# A nanobody against an HPr domain-containing protein

A phenylalanine next to a proline, in a loop beside two helical stretches, marks this site on an HPr domain-containing protein from Oscillospiraceae. All structures and binding changes described here are computed predictions, not observations.

Target sequence: MIQKTFTLHSQYGFHLRPAQVMVETMTPFASDIHIQTGNDSEADAKSLLGLMSLGLADRQSVQVEISGSDEAEAMSAMEQLFQTNFGE

Starting nanobody: QVQLQESGGGLVQAGGSLRLSCTTSGRTSSVLMLSWFRQAPGEEREFVGAIILPIGFTYYADSVKGRFTISRDNAKNTFYLQMNSLKTEDTAVYYCAALEMGVKAREENYDYWGQGTQVTVSS

Structure prediction before any mutation:
């Protein structure tokens, strides 16, 4: 299991498009991938509905936890998602 | 309904380079990941590397890391495997495989496979 904190840089928060890109990017990995906020809210990064329900706002920090056989690769992909602002 | 065709295989000296192509056609908009596999005679099929299409994230088997690079050309519906610093143990038939949304990315659970292209590395 590995974990890392990221900061969201999106004027409109984590809306449909970033959530969709995250789901599509993370789905090929075998690992379990969870995103947590500071208020004990949690979503599966492979669940569009779960991600949308987090209500993430611009400049909000999130903790990502990844566990599985490909956890290192999945975390590297997650880093790229936040670095490229989900391709926006 | 995705078709994959590899090309670019051939004979190359150890230490040399070769670029393989995987041309995609059909309903390609549903493809999330493209992977390269290889199989030497009498051996099991081995994962080489993959590209995840939404953001172009690539990753590789340890045996080829630093020597092989996957890239894409969306205008040509083509993916490439650039192979540098080739070794005799890289000799194999190379396959590309594609995964659609909703299927786990396992070595043998890809939705579509190409026919393969032979790469022979001579000493």
């Amino acid at each position: 299991m590995i974990q890392k904190t990221f900061t969201l840089h999106s004027q409109y928060g984590f809306h449909l498009r970033p959530a969709q890109v995250m789901v599509e990017t993370m789905t090929p990995f075998a690992s379990d991938i969870h995103i947590q906020t500071g208020n004990d809210s949690e979503a599966d990064a492979k669940s569009l509905l779960g991600l949308m329900s987090l209500g993430l706002a611009d400049r909000q920090s999130v903790q990502v936890e990844i566990s599985g056989s490909d956890e290192a690769e999945a975390m590297s992909a997650m880093e790229q998602l936040f670095q490229t602002n989900f391709g926006e | 309904q995705v078709q994959l065709q590899e090309s670019g295989g051939g004979l190359v000296q150890a230490g040399g380079s070769l670029r393989l192509s995987c041309t995609t056609s059909g309903r390609t908009s549903s493809v999330l990941m493209l992977s390269w596999f290889r199989q030497a005679p009498g051996e099991e099929r081995e994962f080489v590397g993959a590209i995840i299409l939404p953001i172009g994230f690539t990753y590789y088997a340890d045996s080829v890391k630093g020597r092989f690079t996957i890239s894409r050309d969306n205008a040509k519906n083509t993916f490439y495997l650039q192979m540098n610093s080739l070794k005799t143990e890289d000799t194999a038939v190379y396959y590309c495989a594609a995964l659609e949304m909703g299927v786990k990315a396992r070595e043998e659970n890809y939705d579509y496979w190409g026919q393969g292209t032979q790469v022979t590395v001579s000493s």

Numbering runs sequentially along each chain, without an antibody scheme. At the start, the binder's CDR2 loop meets target Phe29 through Ile52, Phe57 and Tyr59, while CDR1 and CDR3 lie against target Glu24 and Pro28. Each variant is built on the best design so far and compared with it.

## CDR2 against the helices

What does glutamate in place of binder Ile55 do?

Result: Predicted affinity falls steeply. Ile55 rests against target Thr25, Gln80 and Leu81, with a backbone hydrogen bond to Gln80. The variant has no reliable pose, perhaps because a charge is costly in this partly nonpolar spot.

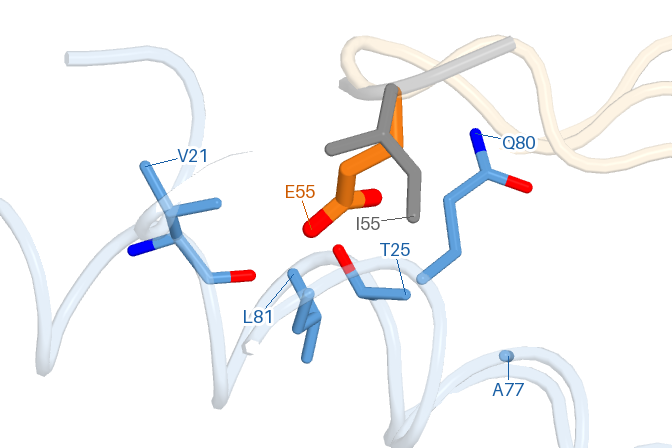
Glutamate (new, orange) in place of Ile55 (old, gray) is laid onto the earlier pose, with target Thr25, Gln80 and Leu81 in blue. In every panel, a dashed line is a polar contact in that particular model; the text counts only contacts that most of the models share.

## The margins of CDR3 and CDR2

How does lysine in place of binder Gly102 fare?

Result: It comes out far behind in the prediction. This CDR3 glycine only grazes target Thr27, and the variant cannot be placed with confidence. The loop may depend on glycine's flexibility or small size.

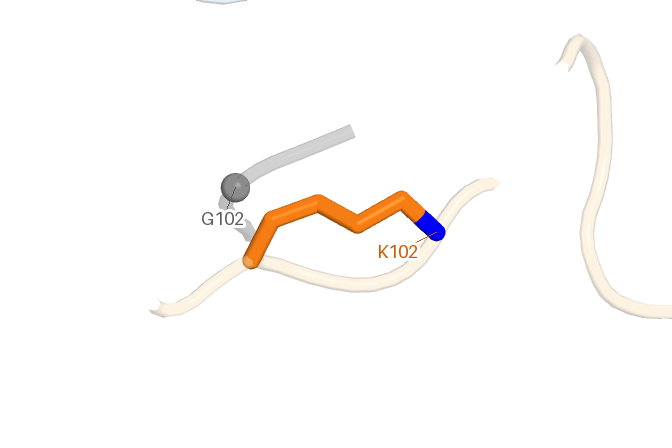
Lysine in place of Gly102 is overlaid on the earlier pose.

What about tyrosine in place of Gly102?

Result: The variant is predicted to bind more weakly, though the drop is smaller than with lysine. Its pose is also uncertain. Tyrosine is neutral, so charge alone seems unlikely to explain both losses. Glycine stays.

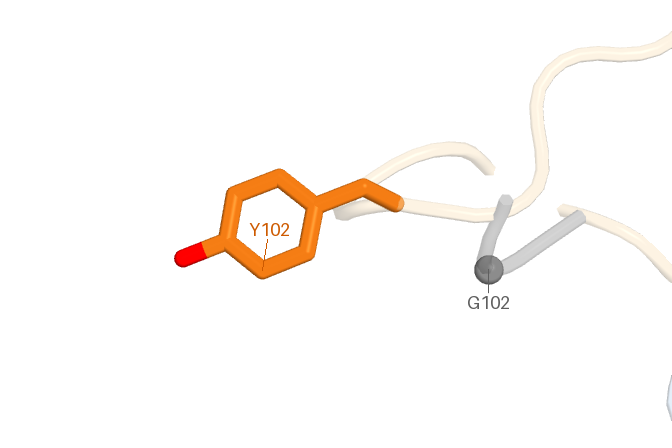
Tyrosine in place of Gly102 is overlaid on the earlier pose.

What follows from aspartate in place of binder Gly56?

Result: Predicted affinity rises, and the edit is kept. Either residue at this CDR2 position merely brushes target Gln80. Elsewhere, binder Leu32 gains contact with target Thr27 and Pro28, while binder Ala105 loses its backbone hydrogen bond to Pro28. The benefit may be indirect, through loop shape.

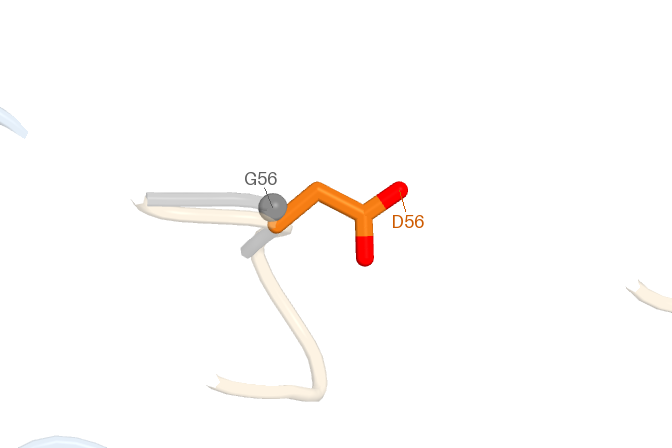
Aspartate is shown in place of Gly56.

Does leucine in place of binder Val103 change anything?

Result: It is predicted to stabilize the complex and is carried forward. Valine skims target Thr27, and the longer leucine also just reaches Pro28. Binder Leu32 and Ile55 lose their packing against target Thr27 and Thr25, respectively, so the contacts do not clearly explain the gain.

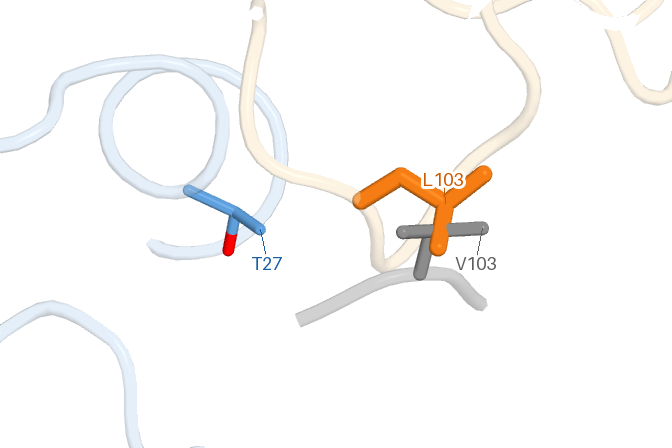
Leucine in place of Val103 appears with target Thr27.

## CDR2 and CDR1 along the helices

What happens with tyrosine in place of binder Pro54 and threonine in place of Phe57?

Result: Predicted affinity is much lower. In the best design so far, Pro54 touches target Val21, and Phe57 covers target Phe29, Ser76, Ala77 and Gln80. No dependable pose emerges for the pair. Crowding at 54 or loss of the ring at 57 could be responsible.

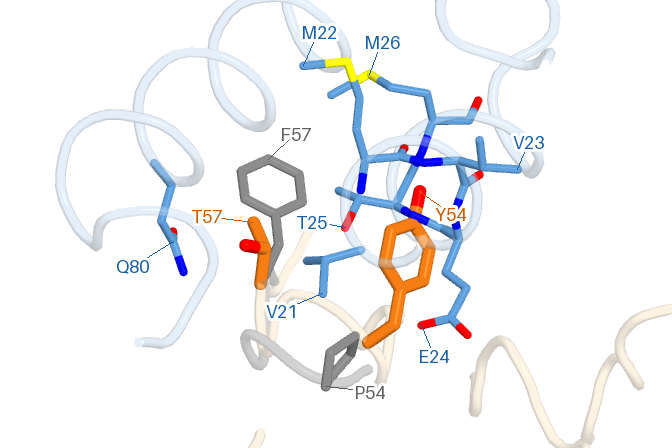
Tyrosine in place of Pro54 and threonine in place of Phe57 are laid onto the earlier pose near target Val21, Glu24, Thr25 and Gln80.

How does leucine in place of binder Ile55 compare?

Result: It is predicted to bind far more weakly. Isoleucine sits against target Gln80 and Leu81, whereas the leucine variant's placement is unclear. Both side chains are nonpolar and equal in size, which suggests that the branching pattern matters.

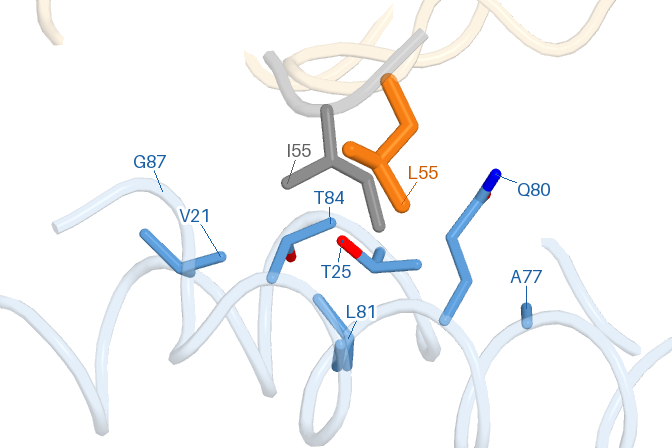
Leucine in place of Ile55 appears with target Thr25, Gln80 and Leu81.

In CDR1, what is the effect of phenylalanine in place of Leu32?

Result: The edit is predicted to destabilize the complex greatly. Leucine contacts target Glu24 and Pro28, while the ring meets Val21 and Glu24 in a shifted pose. Binder Met33 and Ile52 come away from target Pro28, and Ile52 from Phe29 too. New contacts, including a salt bridge from binder Lys65 to target Glu73, apparently cannot compensate.

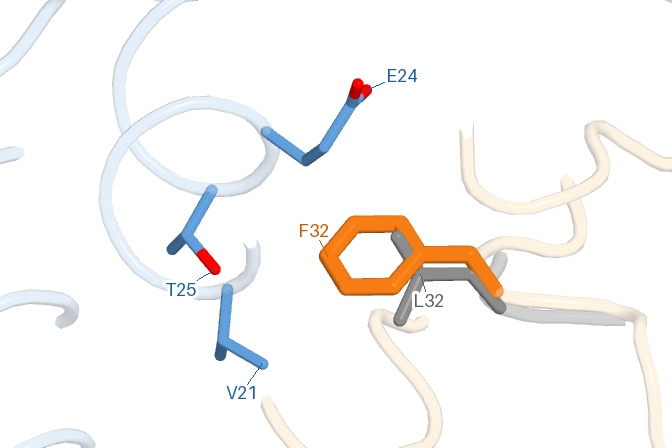
Phenylalanine in place of Leu32 appears with target Val21, Glu24 and Thr25, the old binder laid onto the new pose.

Back in CDR2, what does asparagine in place of Ile55 do?

Result: Predicted affinity drops sharply. With no trustworthy pose, the reason is inferred: a polar amide, even without a charge, probably substitutes poorly for isoleucine's hydrocarbon against target Leu81.

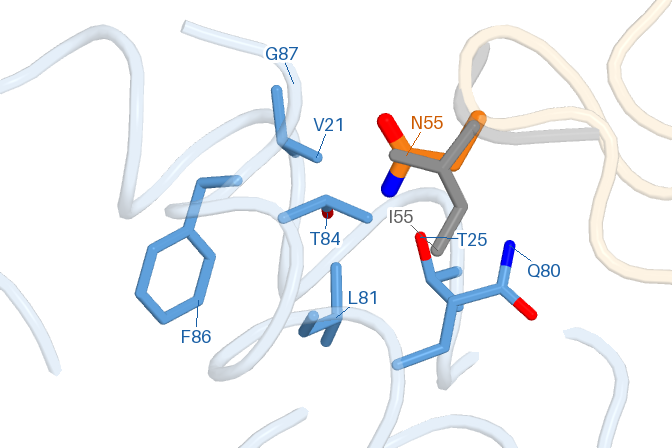
Asparagine in place of Ile55 is laid onto the earlier pose near target Gln80, Leu81 and Phe86.

## The loops around target Thr25 and beyond

How do threonine in place of binder Pro54 and leucine in place of Glu100 fare together?

Result: The variant is predicted to bind more tightly, and both edits are kept. Where proline touches target Val21, threonine's hydroxyl offers a hydrogen bond to target Thr25. Binder Ile52 loses contact with target Pro28, and position 100 in CDR3 has no lasting contact before or after. The new bond may help, but neither edit is tested alone.

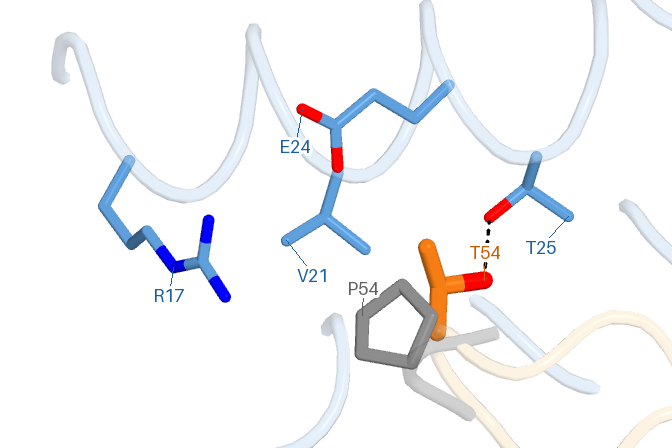
Threonine in place of Pro54 appears with target Val21, Glu24 and Thr25.

On this background, what comes of phenylalanine in place of binder Leu32?

Result: It again lands far behind in the prediction. The ring retains target Glu24 and Pro28 and adds Thr25, but binder Thr54 loses its hydrogen bond, and binder Phe57 separates from target Phe29 and Gln80. Extra bulk in CDR1 seems to unseat CDR2.

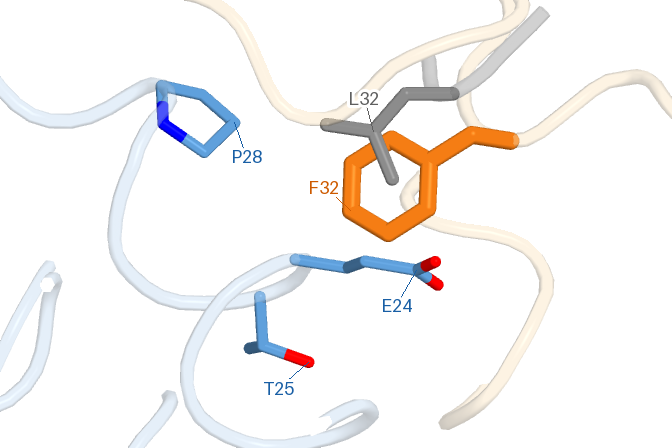
Phenylalanine in place of Leu32 appears with target Glu24, Thr25 and Pro28.

Further along CDR3, what does alanine in place of Asp111 do?

Result: Predicted affinity is higher, so alanine is retained. Neither residue touches the target consistently, and the contacts leave the gain unexplained.

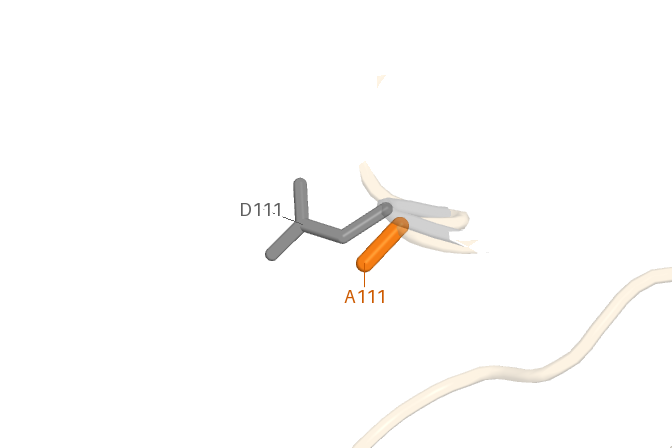
Alanine is shown in place of Asp111.

## Target Phe29 and the helix bearing Gln80

What is the outcome of asparagine in place of binder Phe57 with histidine in place of Tyr59?

Result: The pair is predicted to bind much more weakly. Both original rings lean on target Phe29, with Tyr59 also reaching Glu73, and the variant finds no convincing pose. Smaller, more polar residues probably sacrifice this packing, though their separate effects are unknown.

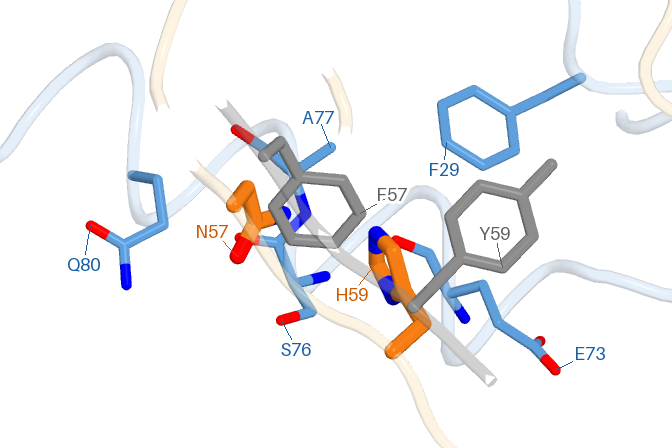
Asparagine in place of Phe57 and histidine in place of Tyr59 appear with target Phe29, Glu73 and Gln80.

What happens with tyrosine in place of binder Ile55?

Result: Predicted affinity falls a long way. Isoleucine's fit against target Gln80 and Leu81 gives way to an uncertain pose, plausibly because the large ring does not match that space.

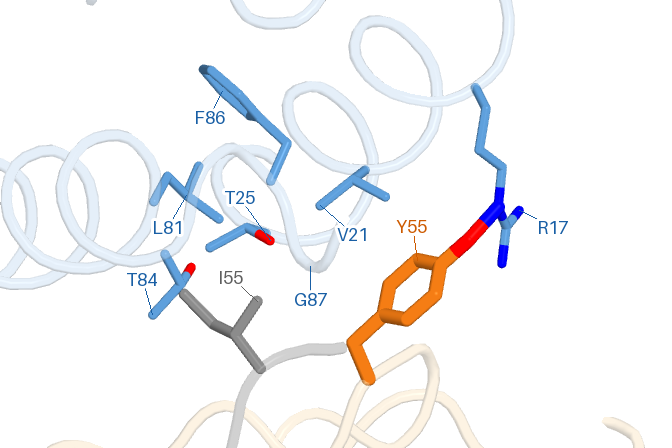
Tyrosine in place of Ile55 appears with target Val21, Leu81 and Phe86.

And valine in place of binder Ile55, combined with tyrosine in place of Gly102?

Result: This variant comes out behind in the prediction. Valine, branched like isoleucine, preserves the backbone hydrogen bond to target Gln80 and the contacts with Gln80 and Leu81. Tyr102 rests on target Glu24. That tyrosine lowers predicted affinity by itself in the starting design, so the loss cannot be pinned on valine.

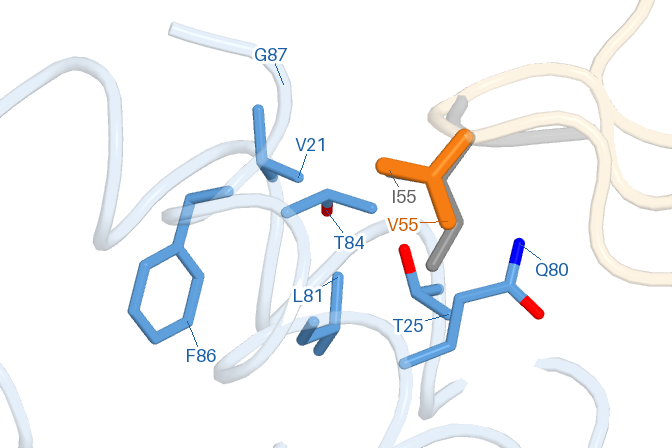
Valine in place of Ile55 appears with target Thr25, Gln80 and Leu81.

How does tyrosine in place of binder Phe57 compare?

Result: Predicted affinity is lower, and phenylalanine stays. Tyrosine still covers target Phe29, Ser76, Ala77 and Gln80, and adds hydrogen bonds to Ser76 and Glu73, including the latter's backbone. These may not repay the cost of stripping water from the polar groups.

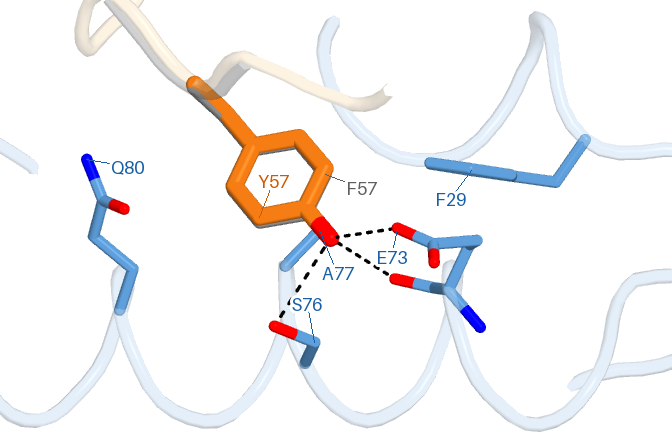
Tyrosine in place of Phe57 appears with target Phe29, Glu73 and Ser76.

## The whole interface

The best design overall carries Thr54, Asp56, Leu100, Leu103 and Ala111, and is predicted to bind far more tightly than the start, with a confidently modelled interface.

Final nanobody: QVQLQESGGGLVQAGGSLRLSCTTSGRTSSVLMLSWFRQAPGEEREFVGAIILTIDFTYYADSVKGRFTISRDNAKNTFYLQMNSLKTEDTAVYYCAALLMGLKAREENYAYWGQGTQVTVSS

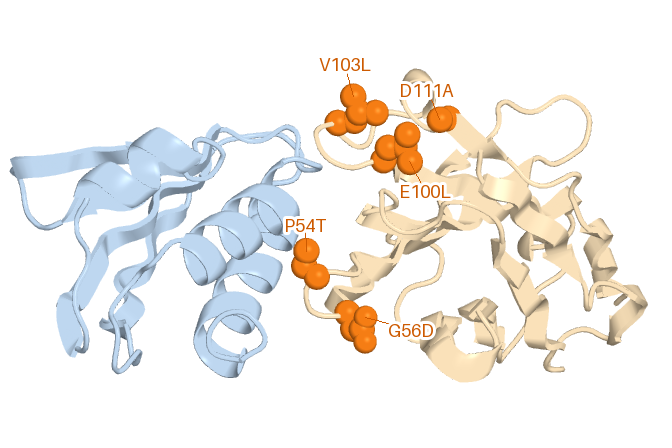
The final complex shows the target in pale blue and the binder in pale orange, with side chains changed from the start as orange spheres.

The predictions favor a closely fitted, largely nonpolar CDR2 face: Ile55 against target Gln80 and Leu81, and Ile52 with the aromatic Phe57 and Tyr59 around target Phe29. Binder Leu32, Met33, Leu99 and Ala105 surround target Pro28, with Ala105's backbone hydrogen bond present again. At the margins, the predictions favor Asp56, Leu103, Ala111 and, as a pair, hydrogen-bonding Thr54 with Leu100.

They disfavor polar, aromatic or differently branched side chains at binder position 55, phenylalanine at 32, lysine or tyrosine at 102, and an added hydroxyl at 57. On this target, preserving the fit appears to matter more than adding contacts.